Engineer: The target is phosphoribosylformylglycinamidine synthase subunit PurS from a Bacillota bacterium: MKFQGKIKIKLRPSILDPHAHATMKVLQTQGYSNVESLLIGKFMEVVVEAPSLEEAENLIHLLCQEVLTNPIMEDYELEVREV

The starting antibody Fv, numbered sequentially along its heavy (H:) and light (L:) chains, is: VH: EVQLVESGGGLIQPGGSLRLSCAASGLTLGLNRISWVRQAPGKGLEWVSVIKLSGSTIYADSVKGRFTISRDNSKNTLYLQMNSLRAEDTAVYYCARLDTPFASWGQGTLVTVSS VL: DIQMTQSPSSLSASVGDRVTITCQASQDISKWLNWYQQKPGKAPKLLIYDATKLQTGVPSRFSGSGSGTDFTFTISSLQPEDIATYYCQQLLLFPFTFGQGTRLEIK

Predicted structure:
Amino acid sequence: MKFQGKIKIKLRPSILDPHAHATMKVLQTQGYSNVESLLIGKFMEVVVEAPSLEEAENLIHLLCQEVLTNPIMEDYELEVREV
Amino acid sequence: EVQLVESGGGLIQPGGSLRLSCAASGLTLGLNRISWVRQAPGKGLEWVSVIKLSGSTIYADSVKGRFTISRDNSKNTLYLQMNSLRAEDTAVYYCARLDTPFASWGQGTLVTVSS
Amino acid sequence: DIQMTQSPSSLSASVGDRVTITCQASQDISKWLNWYQQKPGKAPKLLIYDATKLQTGVPSRFSGSGSGTDFTFTISSLQPEDIATYYCQQLLLFPFTFGQGTRLEIK
């Protein structure tokens, strides 16, 4: 069976993001001073073959931990569905 | 349903060797990583080893060079080869899927290392 | 290695009491922390994962909170069947280390 994982990847809060910092500066320079925060992340979609939803979720979690993210710098959230 | 069943424990003298097996059902070893975790009598839990999906292996410092983890995907079975056993290796050995939310533990197998 | 320090090492409480156990990591582990219950002669049972999420089939009196380095496990109203040893475990980096355990007894 085939399953799609949708993965939202964000820097951990303690990690400074230069891209988000620079974008916030542009927003404030253009007069959007009421923007209080900006978070820039990555989005991934992966399709895997697995015998069940449970096994697909576990596999995609492992892919995130071993390959798709840097666990020291990044957190991720995962949704999995059959396709 | 997932089941992990350890076997191969027993009494062995210091310096001896023993191979533990973990038979898995309800999950595919090639799609999961399973750890060995041990617990000495009356003591806490100690993570021992894992084989990653890639096939690379990781060991706790206390067992490096003496223990070897392996798997046979065709038999859906994980192994722990334990060499140069010491008294401090005396423990119940569990195989466990630690990855959440689908954590699963076997019942454990006792290894006693004693003169 | 990431060291996990649990407090207290043992605890006695009465049925109906609120019980709190803490776990401190030697470095920021984000939310990657499990709490387990282990009864004598049995394998550990997962209660809480990702620091705050209740495992399926676990009673709602169990909860977890915290992130980063400081984590708390709570039993809102202690029941007789909650006699056990409780462990935290970090799952950020290998080796996936456990706390020393907290033995909980009922008075």

Analyst: All structures and outcomes here are predicted rather than measured, so real binding may differ.

Engineer: Characterise the effect of H:R97S on binding.

Analyst: Predicted binding is about the same, so the starting design remains the reference. In CDR-H3, H:Arg97 forms a salt bridge with target Glu54, while serine makes no lasting contact. H:Phe102 gains packing against target Glu55, which may compensate.

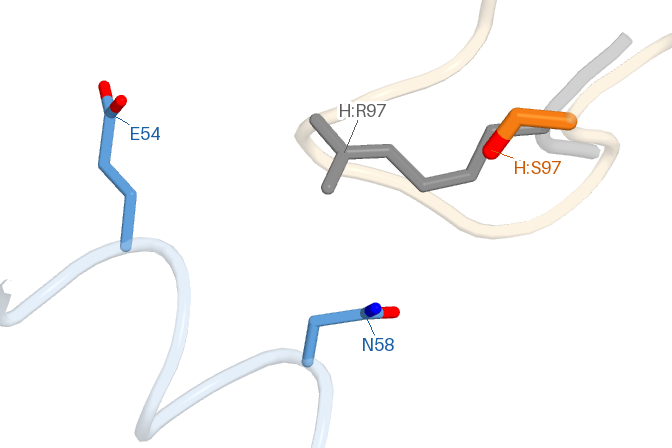
H:R97S near target Glu54 and Asn58, with the old side chain gray, the new one orange and target residues blue. Dashes in these pictures mark polar contacts in a single prediction; the discussion ignores those that don't recur across predictions.

Engineer: Is H:R33Y+H:K52Y+H:P101N likely to make the binder stickier?

Analyst: No, it is predicted to be less sticky. H:Arg33 hydrogen-bonds to target Gln65 and pairs with Glu66, which H:Lys52 also touches, while H:Pro101 grazes target His61. The variant cannot be placed reliably, but removing two positive charges beside a glutamate plausibly hurts.

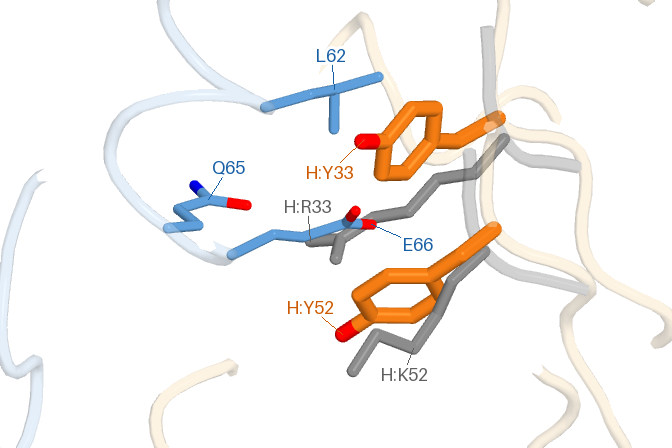
H:R33Y+H:K52Y overlaid on the reference pose, near target Leu62, Gln65 and Glu66.

Engineer: Following H:R33L+H:L53K, how does the binder compare with the reference?

Analyst: It is predicted to bind worse. Both original residues rest against target Leu62, and the new arrangement is uncertain. Losing the arginine's salt bridge could be costly, as could putting a charge against that leucine.

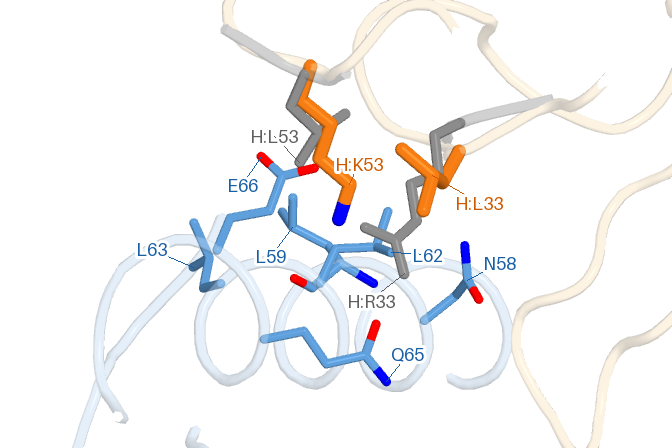
H:R33L+H:L53K overlaid on the reference pose, near target Leu62 and Glu66.

Engineer: If we swap in L:W32F, does the binder hold on any differently?

Analyst: Not really, according to the prediction. In CDR-L1, tryptophan lies against target Tyr76, whereas phenylalanine meets target Pro71, and some heavy-chain contacts rearrange. The smaller ring seems to trade one nonpolar contact for another.

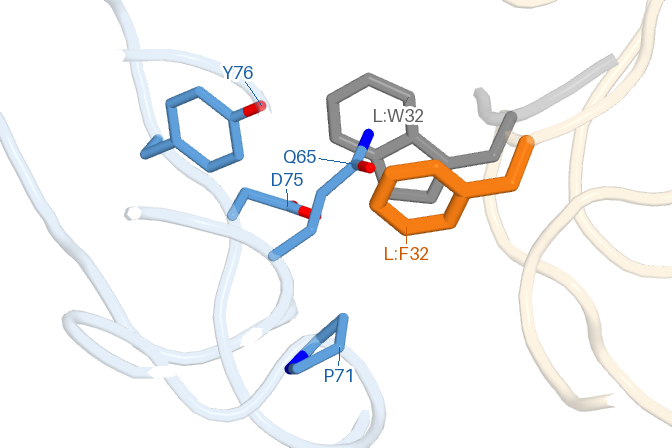
L:W32F beside target Pro71 and Tyr76.

Engineer: Any binding benefit from H:N32L+H:F102R+L:I29V?

Analyst: No predicted benefit, and no harm. H:Leu32 gives up the asparagine's hydrogen bonds to target Glu55 and Asn58. H:Arg102 keeps the phenylalanine's packing against target Glu54 but not Glu57, and L:Val29, like isoleucine, only brushes target Arg12. Individual gains and losses could be cancelling.

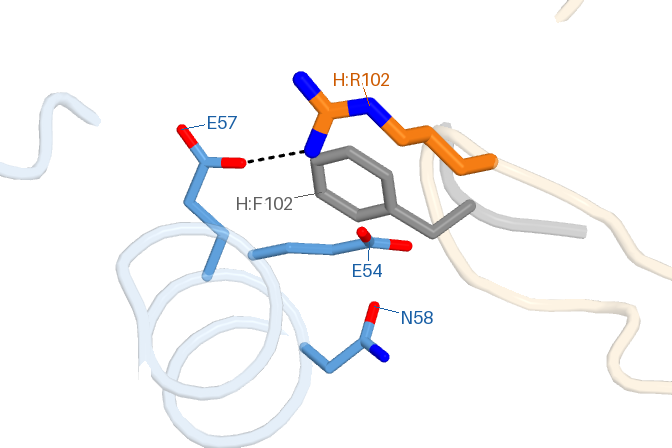
H:F102R beside target Glu54, Glu57 and Asn58.

Engineer: What happens when the binder carries H:L27N+L:I29F?

Analyst: Predicted binding deteriorates. H:Leu27 and L:Ile29 only skim target Glu55 and Arg12, respectively, and the variant has no dependable placement. These contacts do not explain the decline.

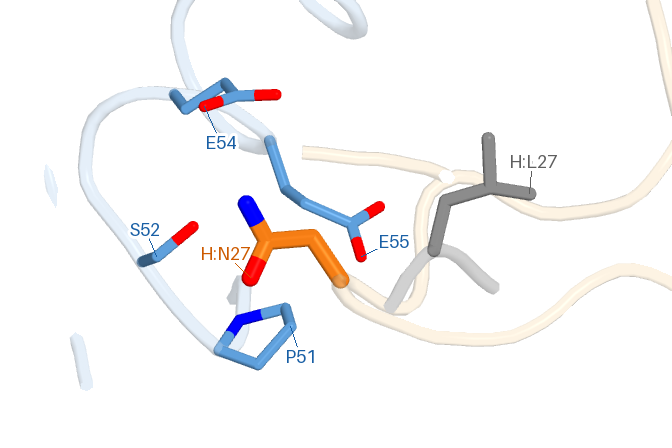
H:L27N overlaid on the reference pose, near target Pro51 and Glu55.

Engineer: Characterise the effect of H:L31H+L:K31D+L:L93I.

Analyst: Unfavourable: modelled binding suffers. H:Leu31 lightly touches a target patch including Pro51 and Leu59, L:Lys31 grazes target Tyr76, and L:Leu93 packs against target Ile72. The new contacts are uncertain. Histidine may suit that partly nonpolar patch poorly, or the acidic target may repel aspartate.

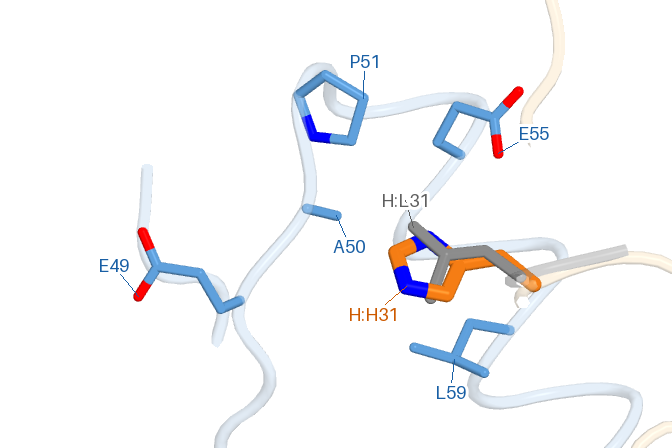
H:L31H near target Pro51, Glu55 and Leu59.

Engineer: Is H:T28R+H:N32L+H:L53I likely to make it stickier?

Analyst: No, it is expected to be less sticky. H:Thr28, through a backbone contact, and H:Asn32 both hydrogen-bond to target Glu55, while H:Leu53 covers target Leu62. Disturbing several contacts along one helix may be too much, but the variant's position is unresolved and no single mutation can be blamed.

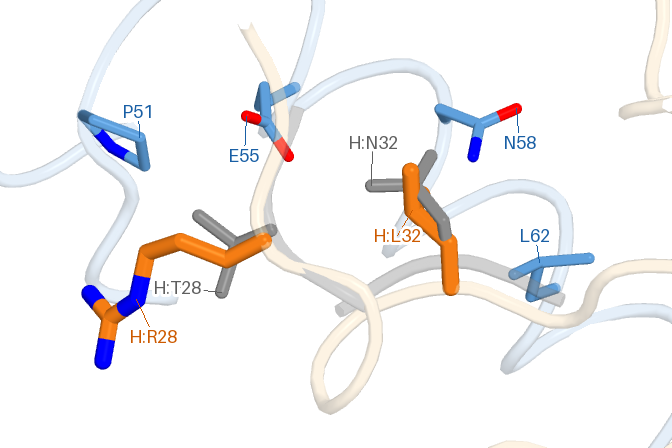
H:T28R+H:N32L overlaid on the reference pose, near target Glu55 and Asn58.

Engineer: Following H:L31I+H:F102R, how does the binder compare?

Analyst: It is predicted to bind better and becomes the reference. In CDR-H1, H:Ile31 packs against target Leu59, which leucine only brushes. In CDR-H3, H:Arg102 replaces a neutral ring lying against target Glu54 and Glu57 and forms a salt bridge with Glu54. H:Arg97 also pairs with target Glu55, and H:Leu53 gains contact with target Glu66. Shape and charge may both contribute.

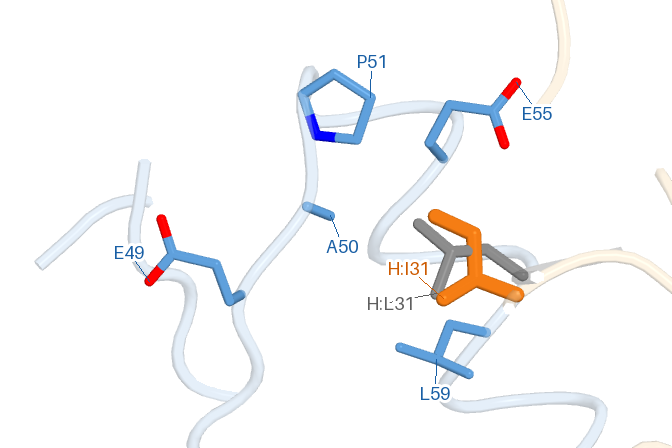
H:L31I near target Pro51, Glu55 and Leu59.

Engineer: If we swap in H:N32D+H:L53Y, does it hold on differently?

Analyst: Yes, its predicted hold is far weaker. H:Asn32 hydrogen-bonds to target Glu55, and H:Leu53 fits against target Leu62 and Glu66. No trustworthy arrangement emerges for the variant, but aspartate may repel Glu55 and tyrosine may crowd the helix.

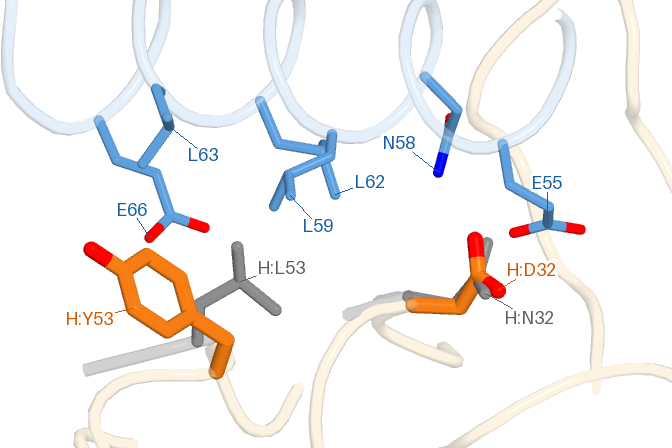
H:N32D+H:L53Y overlaid on the reference pose, near target Glu55, Leu62 and Glu66.

Engineer: Any binding benefit from L:S30H?

Analyst: Yes, a predicted benefit, and this becomes the reference. In CDR-L1, serine hydrogen-bonds to target Asp75. Histidine keeps that bond, adds others to target Arg12 and the Glu74 backbone, and packs against Arg12 and Ile72. Its polar ring apparently spans a gap that serine cannot. L:Lys31 also gains a salt bridge to target Asp75, although some heavy-chain contacts with target Gln65 and Glu66 disappear.

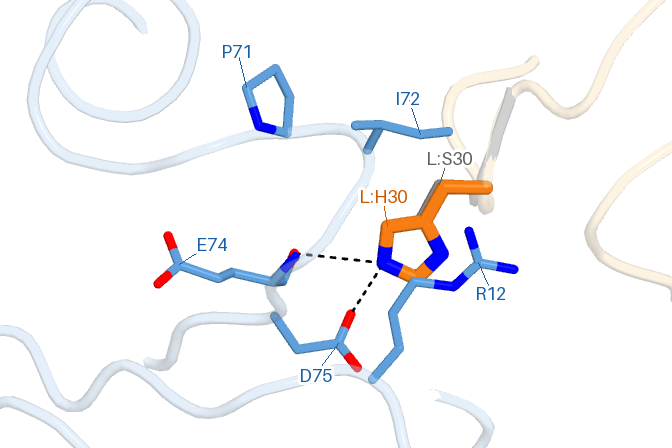
L:S30H, with the earlier binder overlaid on the new pose, near target Arg12, Ile72, Glu74 and Asp75.

Engineer: What happens with H:L27K+H:T28W?

Analyst: Binding is expected to deteriorate. Both original CDR-H1 residues lightly touch target Glu55. Lysine instead grazes target Pro51, and tryptophan finds no stable partner. L:His30 also loses its bond to the target's Glu74 backbone, suggesting a shift felt across the interface.

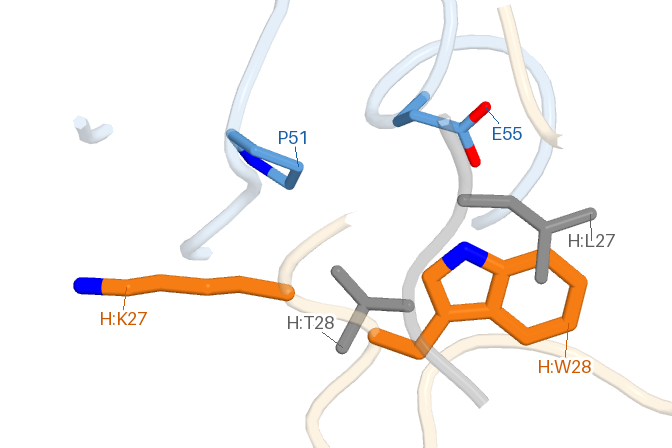
H:L27K+H:T28W near target Pro51 and Glu55.

Engineer: Characterise the effect of L:I29F alone.

Analyst: Neutral: predicted binding is essentially unaltered, and the reference stays. Either side chain scarcely reaches target Ile72, which may explain the tolerance. L:Asp28 loses its packing there at no apparent cost.

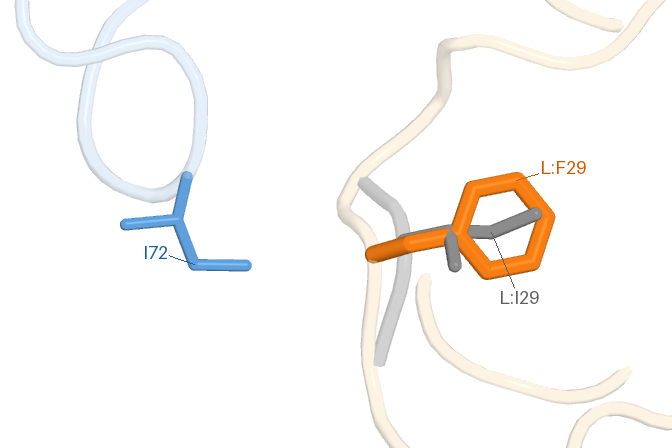
L:I29F beside target Ile72.

Engineer: Is H:N32L+H:R97S likely to make it stickier?

Analyst: No, the prediction is less sticky. Target Glu55 loses both its hydrogen bond from H:Asn32 and its salt bridge with H:Arg97. Leucine only skims target Asn58 and Leu62, and serine has no steady partner. Each mutation appears in an earlier neutral variant, so the combined loss or the changed background may matter.

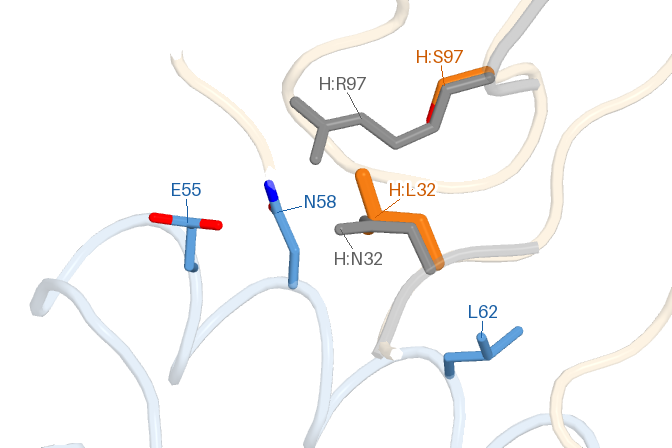
H:N32L+H:R97S near target Glu55, Asn58 and Leu62.

Engineer: Following H:L27F+H:L53V+L:I29F, how does the binder compare?

Analyst: It is predicted to bind better and becomes the reference. H:Phe27 and L:Phe29 only graze target Glu55 and Ile72, respectively, like their predecessors. In CDR-H2, H:Val53 touches target Leu62 less than leucine does. H:Ile31 loses packing against target Ala50 and Leu59, and H:Asn32 loses its bond to target Glu55. The contacts do not account for the improvement.

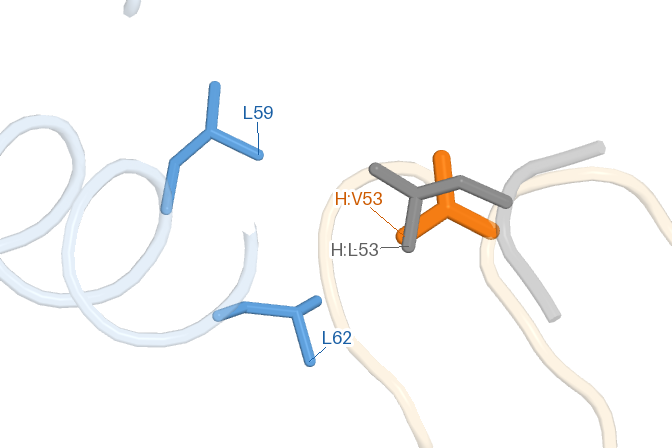
H:L53V beside target Leu59 and Leu62.

Engineer: Which design is best overall?

Analyst: The one carrying H:L27F+H:L31I+H:L53V+H:F102R+L:I29F+L:S30H. It is predicted to bind far better than the start, with moderate confidence in its interface. Its sequence is: VH: EVQLVESGGGLIQPGGSLRLSCAASGFTLGINRISWVRQAPGKGLEWVSVIKVSGSTIYADSVKGRFTISRDNSKNTLYLQMNSLRAEDTAVYYCARLDTPRASWGQGTLVTVSS VL: DIQMTQSPSSLSASVGDRVTITCQASQDFHKWLNWYQQKPGKAPKLLIYDATKLQTGVPSRFSGSGSGTDFTFTISSLQPEDIATYYCQQLLLFPFTFGQGTRLEIK

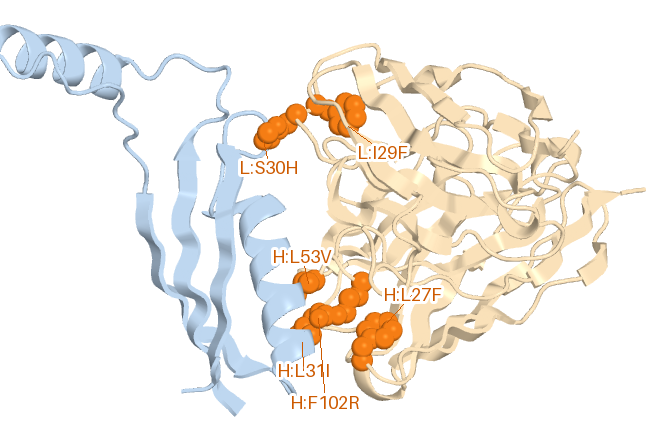
The final complex, with the target pale blue, the binder pale orange and the mutated side chains as orange spheres.

Engineer: What does this target want from a binder?

Analyst: The predictions favour well-placed positive charges along its acidic helix, with H:Arg102 pairing with target Glu54 and Glu57, and H:Arg33 with Glu66. Compact side chains fill in around them: H:Thr28 hydrogen-bonds to target Glu55, H:Ile31 packs against it, and H:Pro101 meets target His61.

On the neighbouring loops and strand, they favour a polar ring at L:His30, the only gain traced to a single mutation. Beside it, L:Asp28 and L:Lys31 complement the charges of target Arg12 and Asp75. An aromatic ring at L:Trp32 and the nonpolar L:Leu92 cover the patch around target Pro71.

They disfavour variants that replace H:Arg33, remove H:Asn32 and H:Arg97 together, or add aspartate at H:Asn32 or L:Lys31. The same goes for polar residues at H:27, bulky ones at H:28, and lysine or tyrosine at H:53. All these cautions come from combined mutations, so each individual penalty remains an inference.